Designing a nanobody against a Streptomyces methyltransferase

A histidine on a helix, flanked by charged residues and lying near a strand, marked the site on this target, a class I SAM-dependent methyltransferase from Streptomyces. All structures and outcomes here came from prediction, and none was measured.

Target sequence: MNVTETIEFLRSNALTFSARPGKLEVVHTMASRVEAAGVPGIFLEAGVAMGGSAIVIARTKARDRPLRLYDVFAMMPPPGDRDDEKSHADHTALLEGVVGREADRIYLEHSGDLLAFTRENMRRVGIDPDEAGIGFVKGLYEDTLRVDEPVAFAHIDCDWYDSVRLCVERIADRISPGGIVLFDDYVVYDGCRRAVHEWLGRDDRFRVIHADRTLAVQRTAG

Starting nanobody: QVQLQESGGGLVQAGGSLRLSCAASGNLSGIIIMGWYRQAPGKEREFVAGIENSGLTDYADSVKGRFTISRDNAKNTVYLQMNSLKPEDTAVYYCAVMRLDLSPSPRNAFYWGQGTQVTVSS

Modelled complex:
Amino acid sequence: MNVTETIEFLRSNALTFSARPGKLEVVHTMASRVEAAGVPGIFLEAGVAMGGSAIVIARTKARDRPLRLYDVFAMMPPPGDRDDEKSHADHTALLEGVVGREADRIYLEHSGDLLAFTRENMRRVGIDPDEAGIGFVKGLYEDTLRVDEPVAFAHIDCDWYDSVRLCVERIADRISPGGIVLFDDYVVYDGCRRAVHEWLGRDDRFRVIHADRTLAVQRTAG
Amino acid sequence: QVQLQESGGGLVQAGGSLRLSCAASGNLSGIIIMGWYRQAPGKEREFVAGIENSGLTDYADSVKGRFTISRDNAKNTVYLQMNSLKPEDTAVYYCAVMRLDLSPSPRNAFYWGQGTQVTVSS
Repeated sequence: MNVTETIEFLRSNALTFSARPGKLEVVHTMASRVEAAGVPGIFLEAGVAMGGSAIVIARTKARDRPLRLYDVFAMMPPPGDRDDEKSHADHTALLEGVVGREADRIYLEHSGDLLAFTRENMRRVGIDPDEAGIGFVKGLYEDTLRVDEPVAFAHIDCDWYDSVRLCVERIADRISPGGIVLFDDYVVYDGCRRAVHEWLGRDDRFRVIHADRTLAVQRTAG
Repeated sequence: QVQLQESGGGLVQAGGSLRLSCAASGNLSGIIIMGWYRQAPGKEREFVAGIENSGLTDYADSVKGRFTISRDNAKNTVYLQMNSLKPEDTAVYYCAVMRLDLSPSPRNAFYWGQGTQVTVSS
């Protein structure tokens, strides 16, 4: 199964919140650029849920490229005080089951053990979650996201201000020159956008290489 | 290739108001957001307010309800209305533009103005 077929499978089975074309394709494109350039380090994703984008990353990476997947693998935590009313309303709607998309319903149905569900979804597309260099790291980012090796590609899909800010604090110094950080929620969630703006206002090592529904930044050589 | 010119800074008493302006010129293609950052002596530069092309705005918690950002797209100018000023608002205020950079000579995510001093006396 190639990447295009993989994305079609995920969308057809509502195993991704990225049903509209664009977001998953950008995930593939950015990870591919990193692989083509031979950028050293691991791949990582913060915010895995049902495994949609994680599966695209796993299909795209070189077999021996380590991929670390960070999530609570359960119902997503609530937004904080620094997230807007839309963020809180979206989370409340999901928590109460007042949602209109099939992906939301499937997520809620499996929210008791998303880790097992994500691993099974990988098998359904022919990815062995125990072989392809994939590591699952269950828990809060405060407790688990500690990276002491280079990072070549990071997909930040954890929605809320505090989560995005923490991820950046923990990984920014680890991004190899030429490495890419992709922010899934840059347009949709104010808290993500604010965390990114605060970081980039203090960090001169990155340039913006993509800005269409998501934001990708690349570590410059200098 | 983006030039940013701030104006409107100055000395004001606590509780007063100032309006900052920032005119952008040069290569304005690919602008994502225009906004304001500030830096007090001995502190890191911090985000104050930003406005996207869509009109969506964002504010630091310390200024919400007191500061308002707006933009005149025809003039490529962004404004920061600062009301109920406090001594802790004293800083150099920088206009900032984030723009898409696909150039062969990579640059930082932000272009910066020269800054304008705002001083709030107690």

Numbering is sequential along each chain, with no antibody scheme, and residues belong to the binder unless marked as the target's. At the start, CDR1 touched the histidine, target H197, while CDR2 and the framework lay along its helix. CDR3 followed the target strand from F206 to H210.

Step 1. I33→M in CDR1 and F110→M in CDR3 were together predicted to impair binding severely. I33 had rested against target H197, and F110 against target L200 and G201. The variant could not be placed reliably. Flexible methionines may have fitted these surfaces poorly, but neither substitution was tested alone.

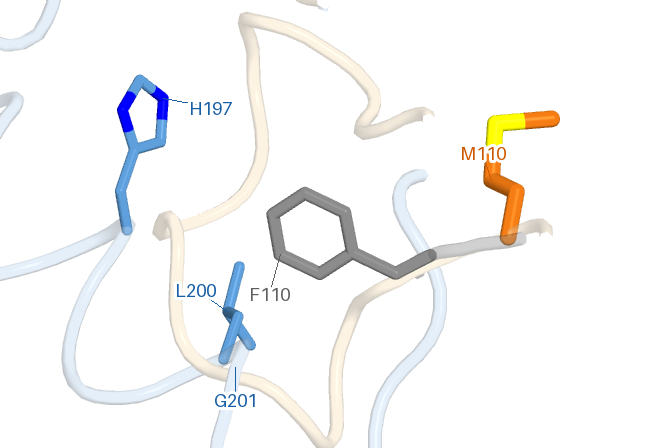
F110→M laid onto the earlier pose, with the old side chain gray, the new one orange, and target H197, L200 and G201 blue. Dashes in these pictures mark polar contacts in a single prediction; only those that persist from model to model count as bonds in the text.

Step 2. I33→F with D101→N in CDR3 was predicted to improve binding, and both were carried forward. F33 kept the contact with target H197, now offering an aromatic ring. N101 retained the backbone pairing with target V208 and, like L102, gained a backbone hydrogen bond to target R207. M98 also reached target Y186 and H197. Either substitution could have supplied the benefit.

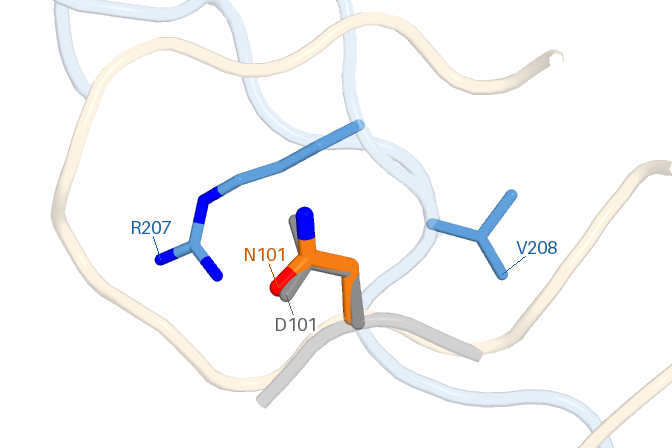
D101→N with target R207 and V208.

Step 3. N108→H in CDR3 was predicted to be neutral and was not kept. Both side chains lay against target D204, suggesting that either polar group would serve. L102 lost its hydrogen bond to target R207 at no evident cost.

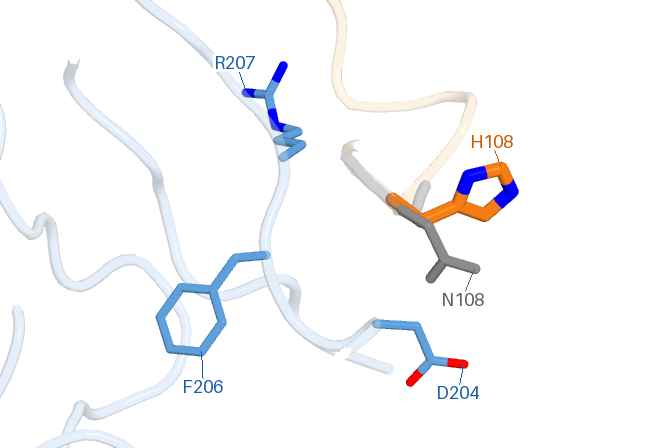
N108→H with target D204, F206 and R207.

Step 4. The CDR3 pair S103→W and P104→Y was expected to hurt greatly and was dropped. S103 had made a backbone hydrogen bond to target R207, which P104 only grazed. No dependable pose emerged afterward. Two large rings, or the loss of proline's rigidity, may have disturbed the loop.

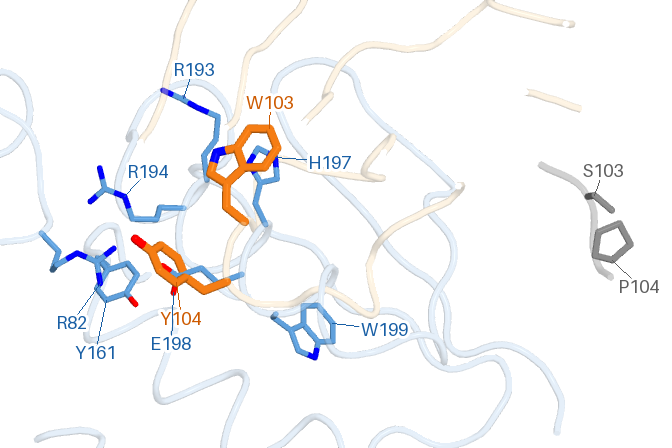
S103→W and P104→Y laid onto the earlier pose, with target residues including R193, R194, H197 and E198.

Step 5. With R99→L in CDR3, the nanobody was predicted to bind more tightly and became the best design so far. R99 had only brushed target V208, and L99 only brushed target A211, so direct contacts explained little. The pose shifted: I32 left target Y186, V208 and A211 for target R193, R45 hydrogen-bonded to the backbone of target G201, and E52 approached the similarly charged target D190.

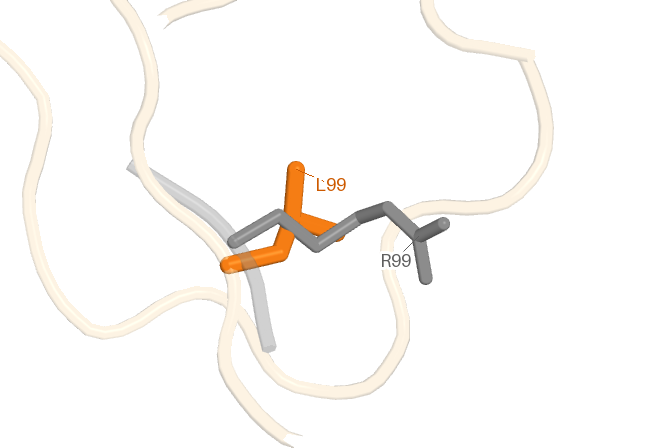
R99→L, with the old binder laid onto the new pose and no target residue near enough to draw.

Step 6. R107→P in CDR3 was predicted to be deleterious, so arginine stayed. In the current pose, R107 had lain against target V208 and paired with its backbone. Proline made only glancing contacts with target D204 through R207 and T220 as the binder moved. Losing the arginine side chain may have mattered, as may proline's lack of a backbone amide hydrogen.

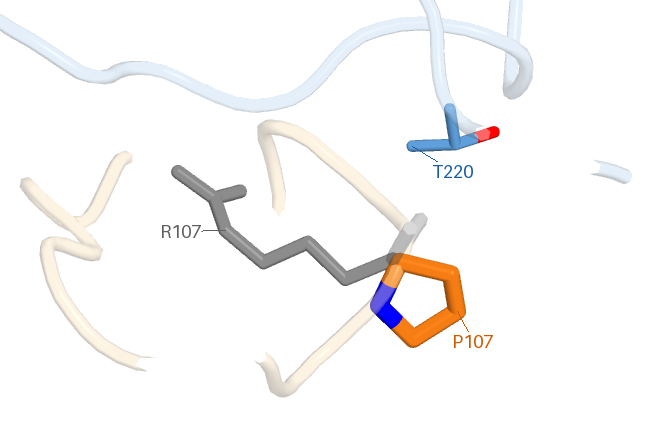
R107→P near target T220, with the old binder laid onto the new pose.

Step 7. P106→R and N108→S, both in CDR3, were predicted to leave binding about the same and were set aside. R106 settled against target R207, which proline had only skimmed, while position 108 traded a hydrogen bond to target R207 for contact with target D204. Gains and losses in the shifted pose may have cancelled.

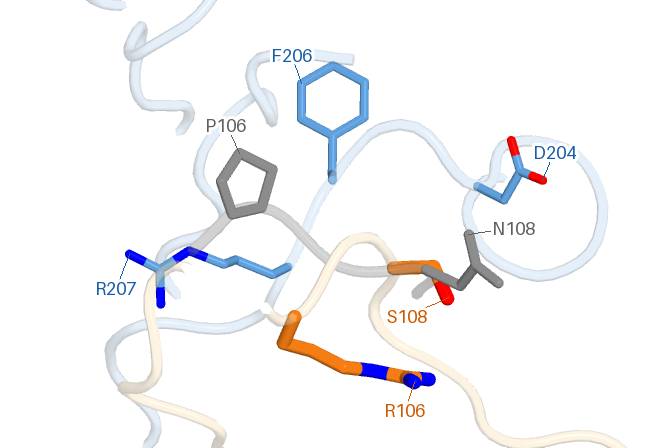
P106→R and N108→S near target D204, F206 and R207, with the old binder laid onto the new pose.

Step 8. The reversal N101→D was predicted to impair binding and was rejected. In the best design so far, N101 had paired with the backbone of target A211. D101 paired with target V208 instead and formed a salt bridge with target R207, while R45 lost its bond to target G201. The new charge pair apparently did not make up for the rearrangement.

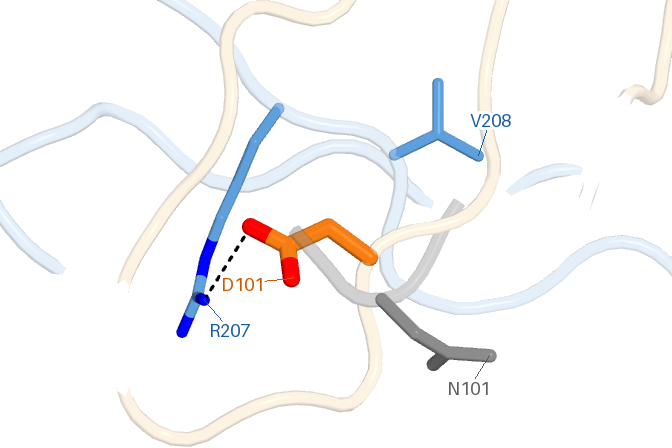
N101→D near target R207 and V208, with the old binder laid onto the new pose.

Step 9. P104→G in CDR3 was expected to hurt, and proline was retained. P104 had made no lasting target contact, and glycine scarcely reached target R207. The pose nevertheless moved, suggesting that proline helped by restraining the loop, a reading also consistent with step 4.

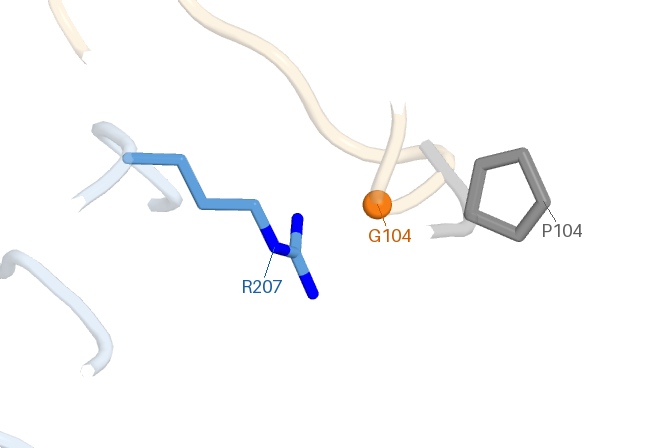
P104→G near target R207, with the old binder laid onto the new pose.

Step 10. The F33→Y variant was predicted to bind far more weakly and was discarded. F33 had sat against target H197, but with tyrosine no reliable arrangement was found. The added hydroxyl may have lacked room or a hydrogen-bonding partner.

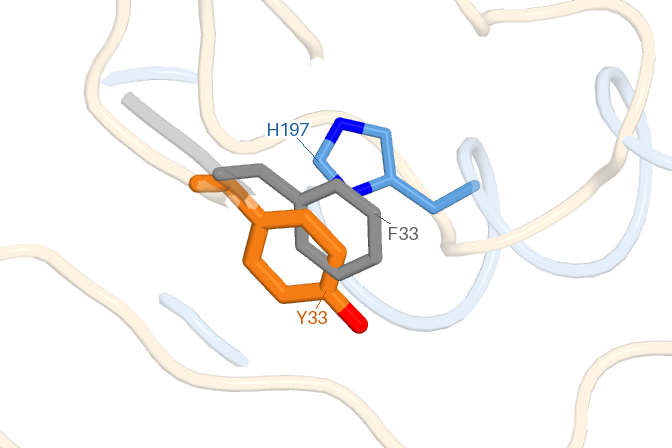
F33→Y laid onto the earlier pose, with target H197.

Step 11. R107→D was predicted to be strongly deleterious and was not adopted. The variant had no trustworthy pose to compare with arginine's hold on target V208. Aspartate keeps its amide hydrogen, so backbone chemistry alone could not explain both this result and step 6. A negative charge near target D204 may have been unfavorable.

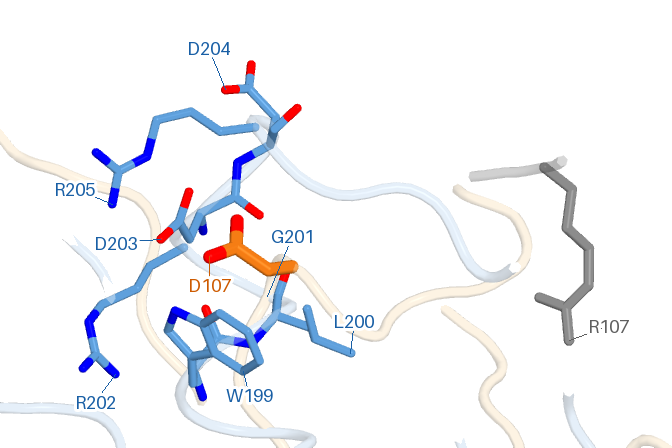
R107→D laid onto the earlier pose, with target W199 through R205.

Step 12. E52→L in CDR2 was predicted to be beneficial and was carried forward. Glutamate had formed a salt bridge with target R193 but sat close to the acidic target D190. Leucine instead nestled against target Y186 and R193, plausibly relieving repulsion while covering a ring and arginine's hydrocarbon stem. The pose shifted, returning I32 to target V208 and A211 and bringing F47 onto target R194.

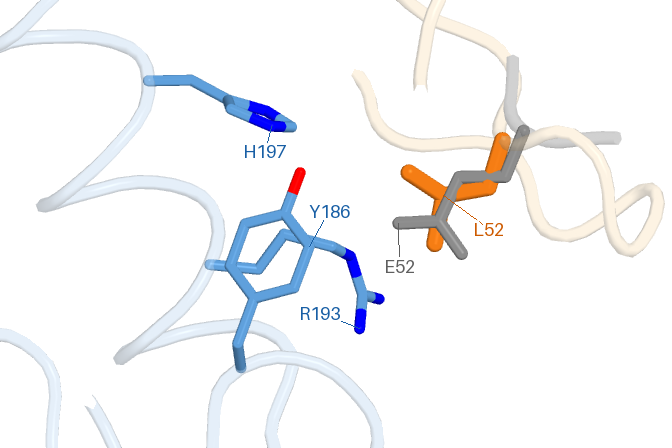
E52→L near target Y186, R193 and H197, with the old binder laid onto the new pose.

Step 13. M98→L with R107→D, both in CDR3, was predicted to weaken binding, and neither was kept. L98 touched target V208 as methionine had. R107 by now had no stable target contact, and aspartate made only faint ones, including with target D204. D58 lost its packing against target R193 and R194. The cost could not be assigned to either substitution, although step 11 made aspartate a suspect.

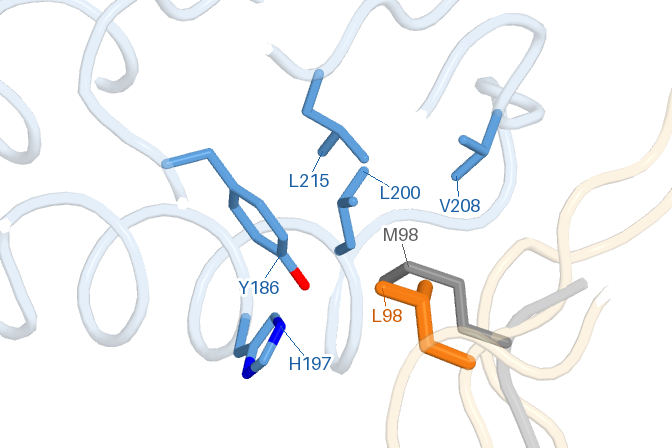
M98→L with target Y186, H197, L200, V208 and L215.

Step 14. P106→Y was expected neither to help nor to hurt, and proline remained. Proline had grazed target D204, and tyrosine merely grazed target R207, so the ring apparently found little to cover. Added contacts from M98 to target Y186 and H197 brought no net benefit.

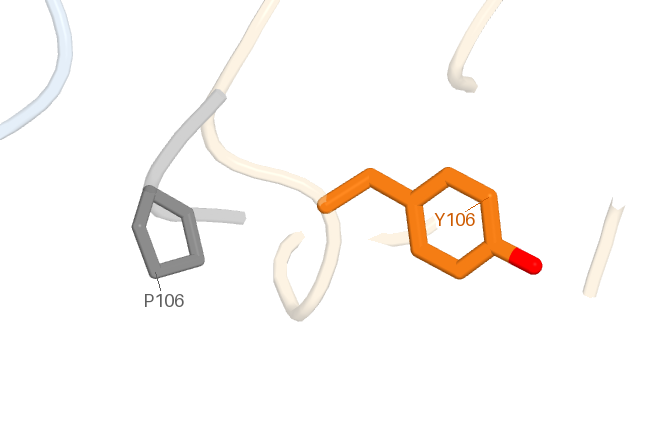
P106→Y, with the old binder laid onto the new pose and no target residue within drawing range.

Step 15. F110→A was predicted to impair binding sharply and was discarded. The ring had covered target L200 and G201, whereas alanine made no persistent contact. Glycine leaves a helix surface open, and a large flat side chain probably filled that space. Losing this ring may also have contributed in step 1.

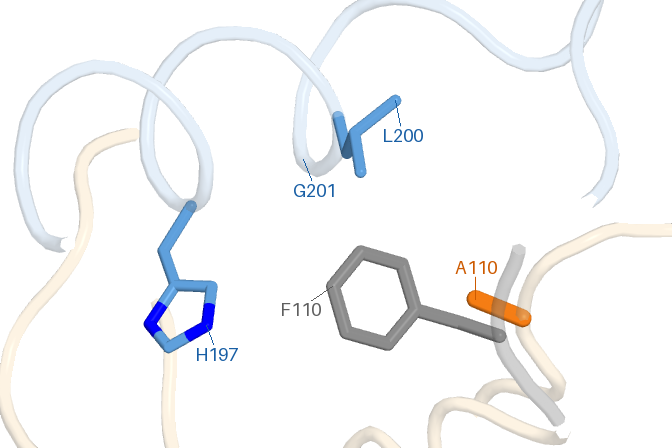
F110→A with target H197, L200 and G201.

Step 16. F33→M with N101→D was predicted to be neutral and was not taken up. M33 still lay against target H197, and D101 kept the backbone pairing with target V208 while exchanging a backbone hydrogen bond to target R207 for a salt bridge. The contrast with step 8 could have reflected either the changed pose or compensation by methionine.

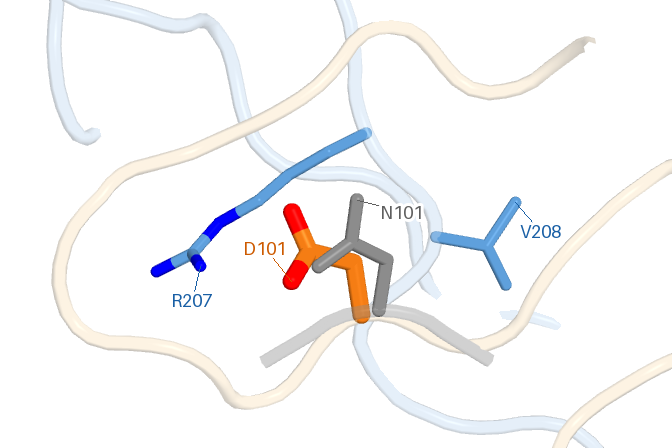
N101→D with target R207 and V208.

The best design overall came from step 12 and carried I33→F, E52→L, R99→L and D101→N. It had a confidently modelled interface and was predicted to bind far more tightly than the starting nanobody.

Final sequence: QVQLQESGGGLVQAGGSLRLSCAASGNLSGIIFMGWYRQAPGKEREFVAGILNSGLTDYADSVKGRFTISRDNAKNTVYLQMNSLKPEDTAVYYCAVMLLNLSPSPRNAFYWGQGTQVTVSS

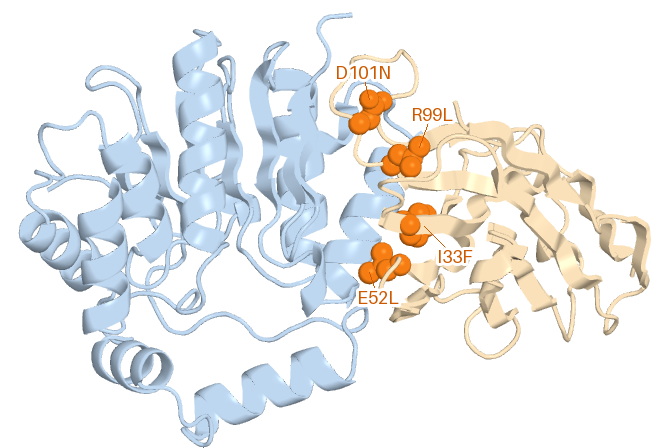
The final complex, with the target pale blue, the binder pale orange, and side chains that differ from the start as orange spheres.

Along the target's helical surface, the predictions favored nonpolar side chains: F110 over target L200 and G201, leucine rather than glutamate at 52 against target Y186 and R193, and phenylalanine at 33 against target H197, where methionine was tolerated in one pairing. The framework added aromatic contacts from Y37, F47 and W112, and salt bridges from E44, D58 and D61 to target R202, R193 and R82 respectively, though none of these positions was varied.

Along the strand, the favored design paired the backbones of N101 and A109 with target V208 and F206, and gathered I32, M98 and L100 around target V208. The predictions also preferred L99 and P104 despite little direct contact, possibly for loop shape, while positions 106 and 108 tolerated the substitutions tried. They argued against shrinking F110, adding a hydroxyl to F33, replacing P104, or putting proline or aspartate at 107.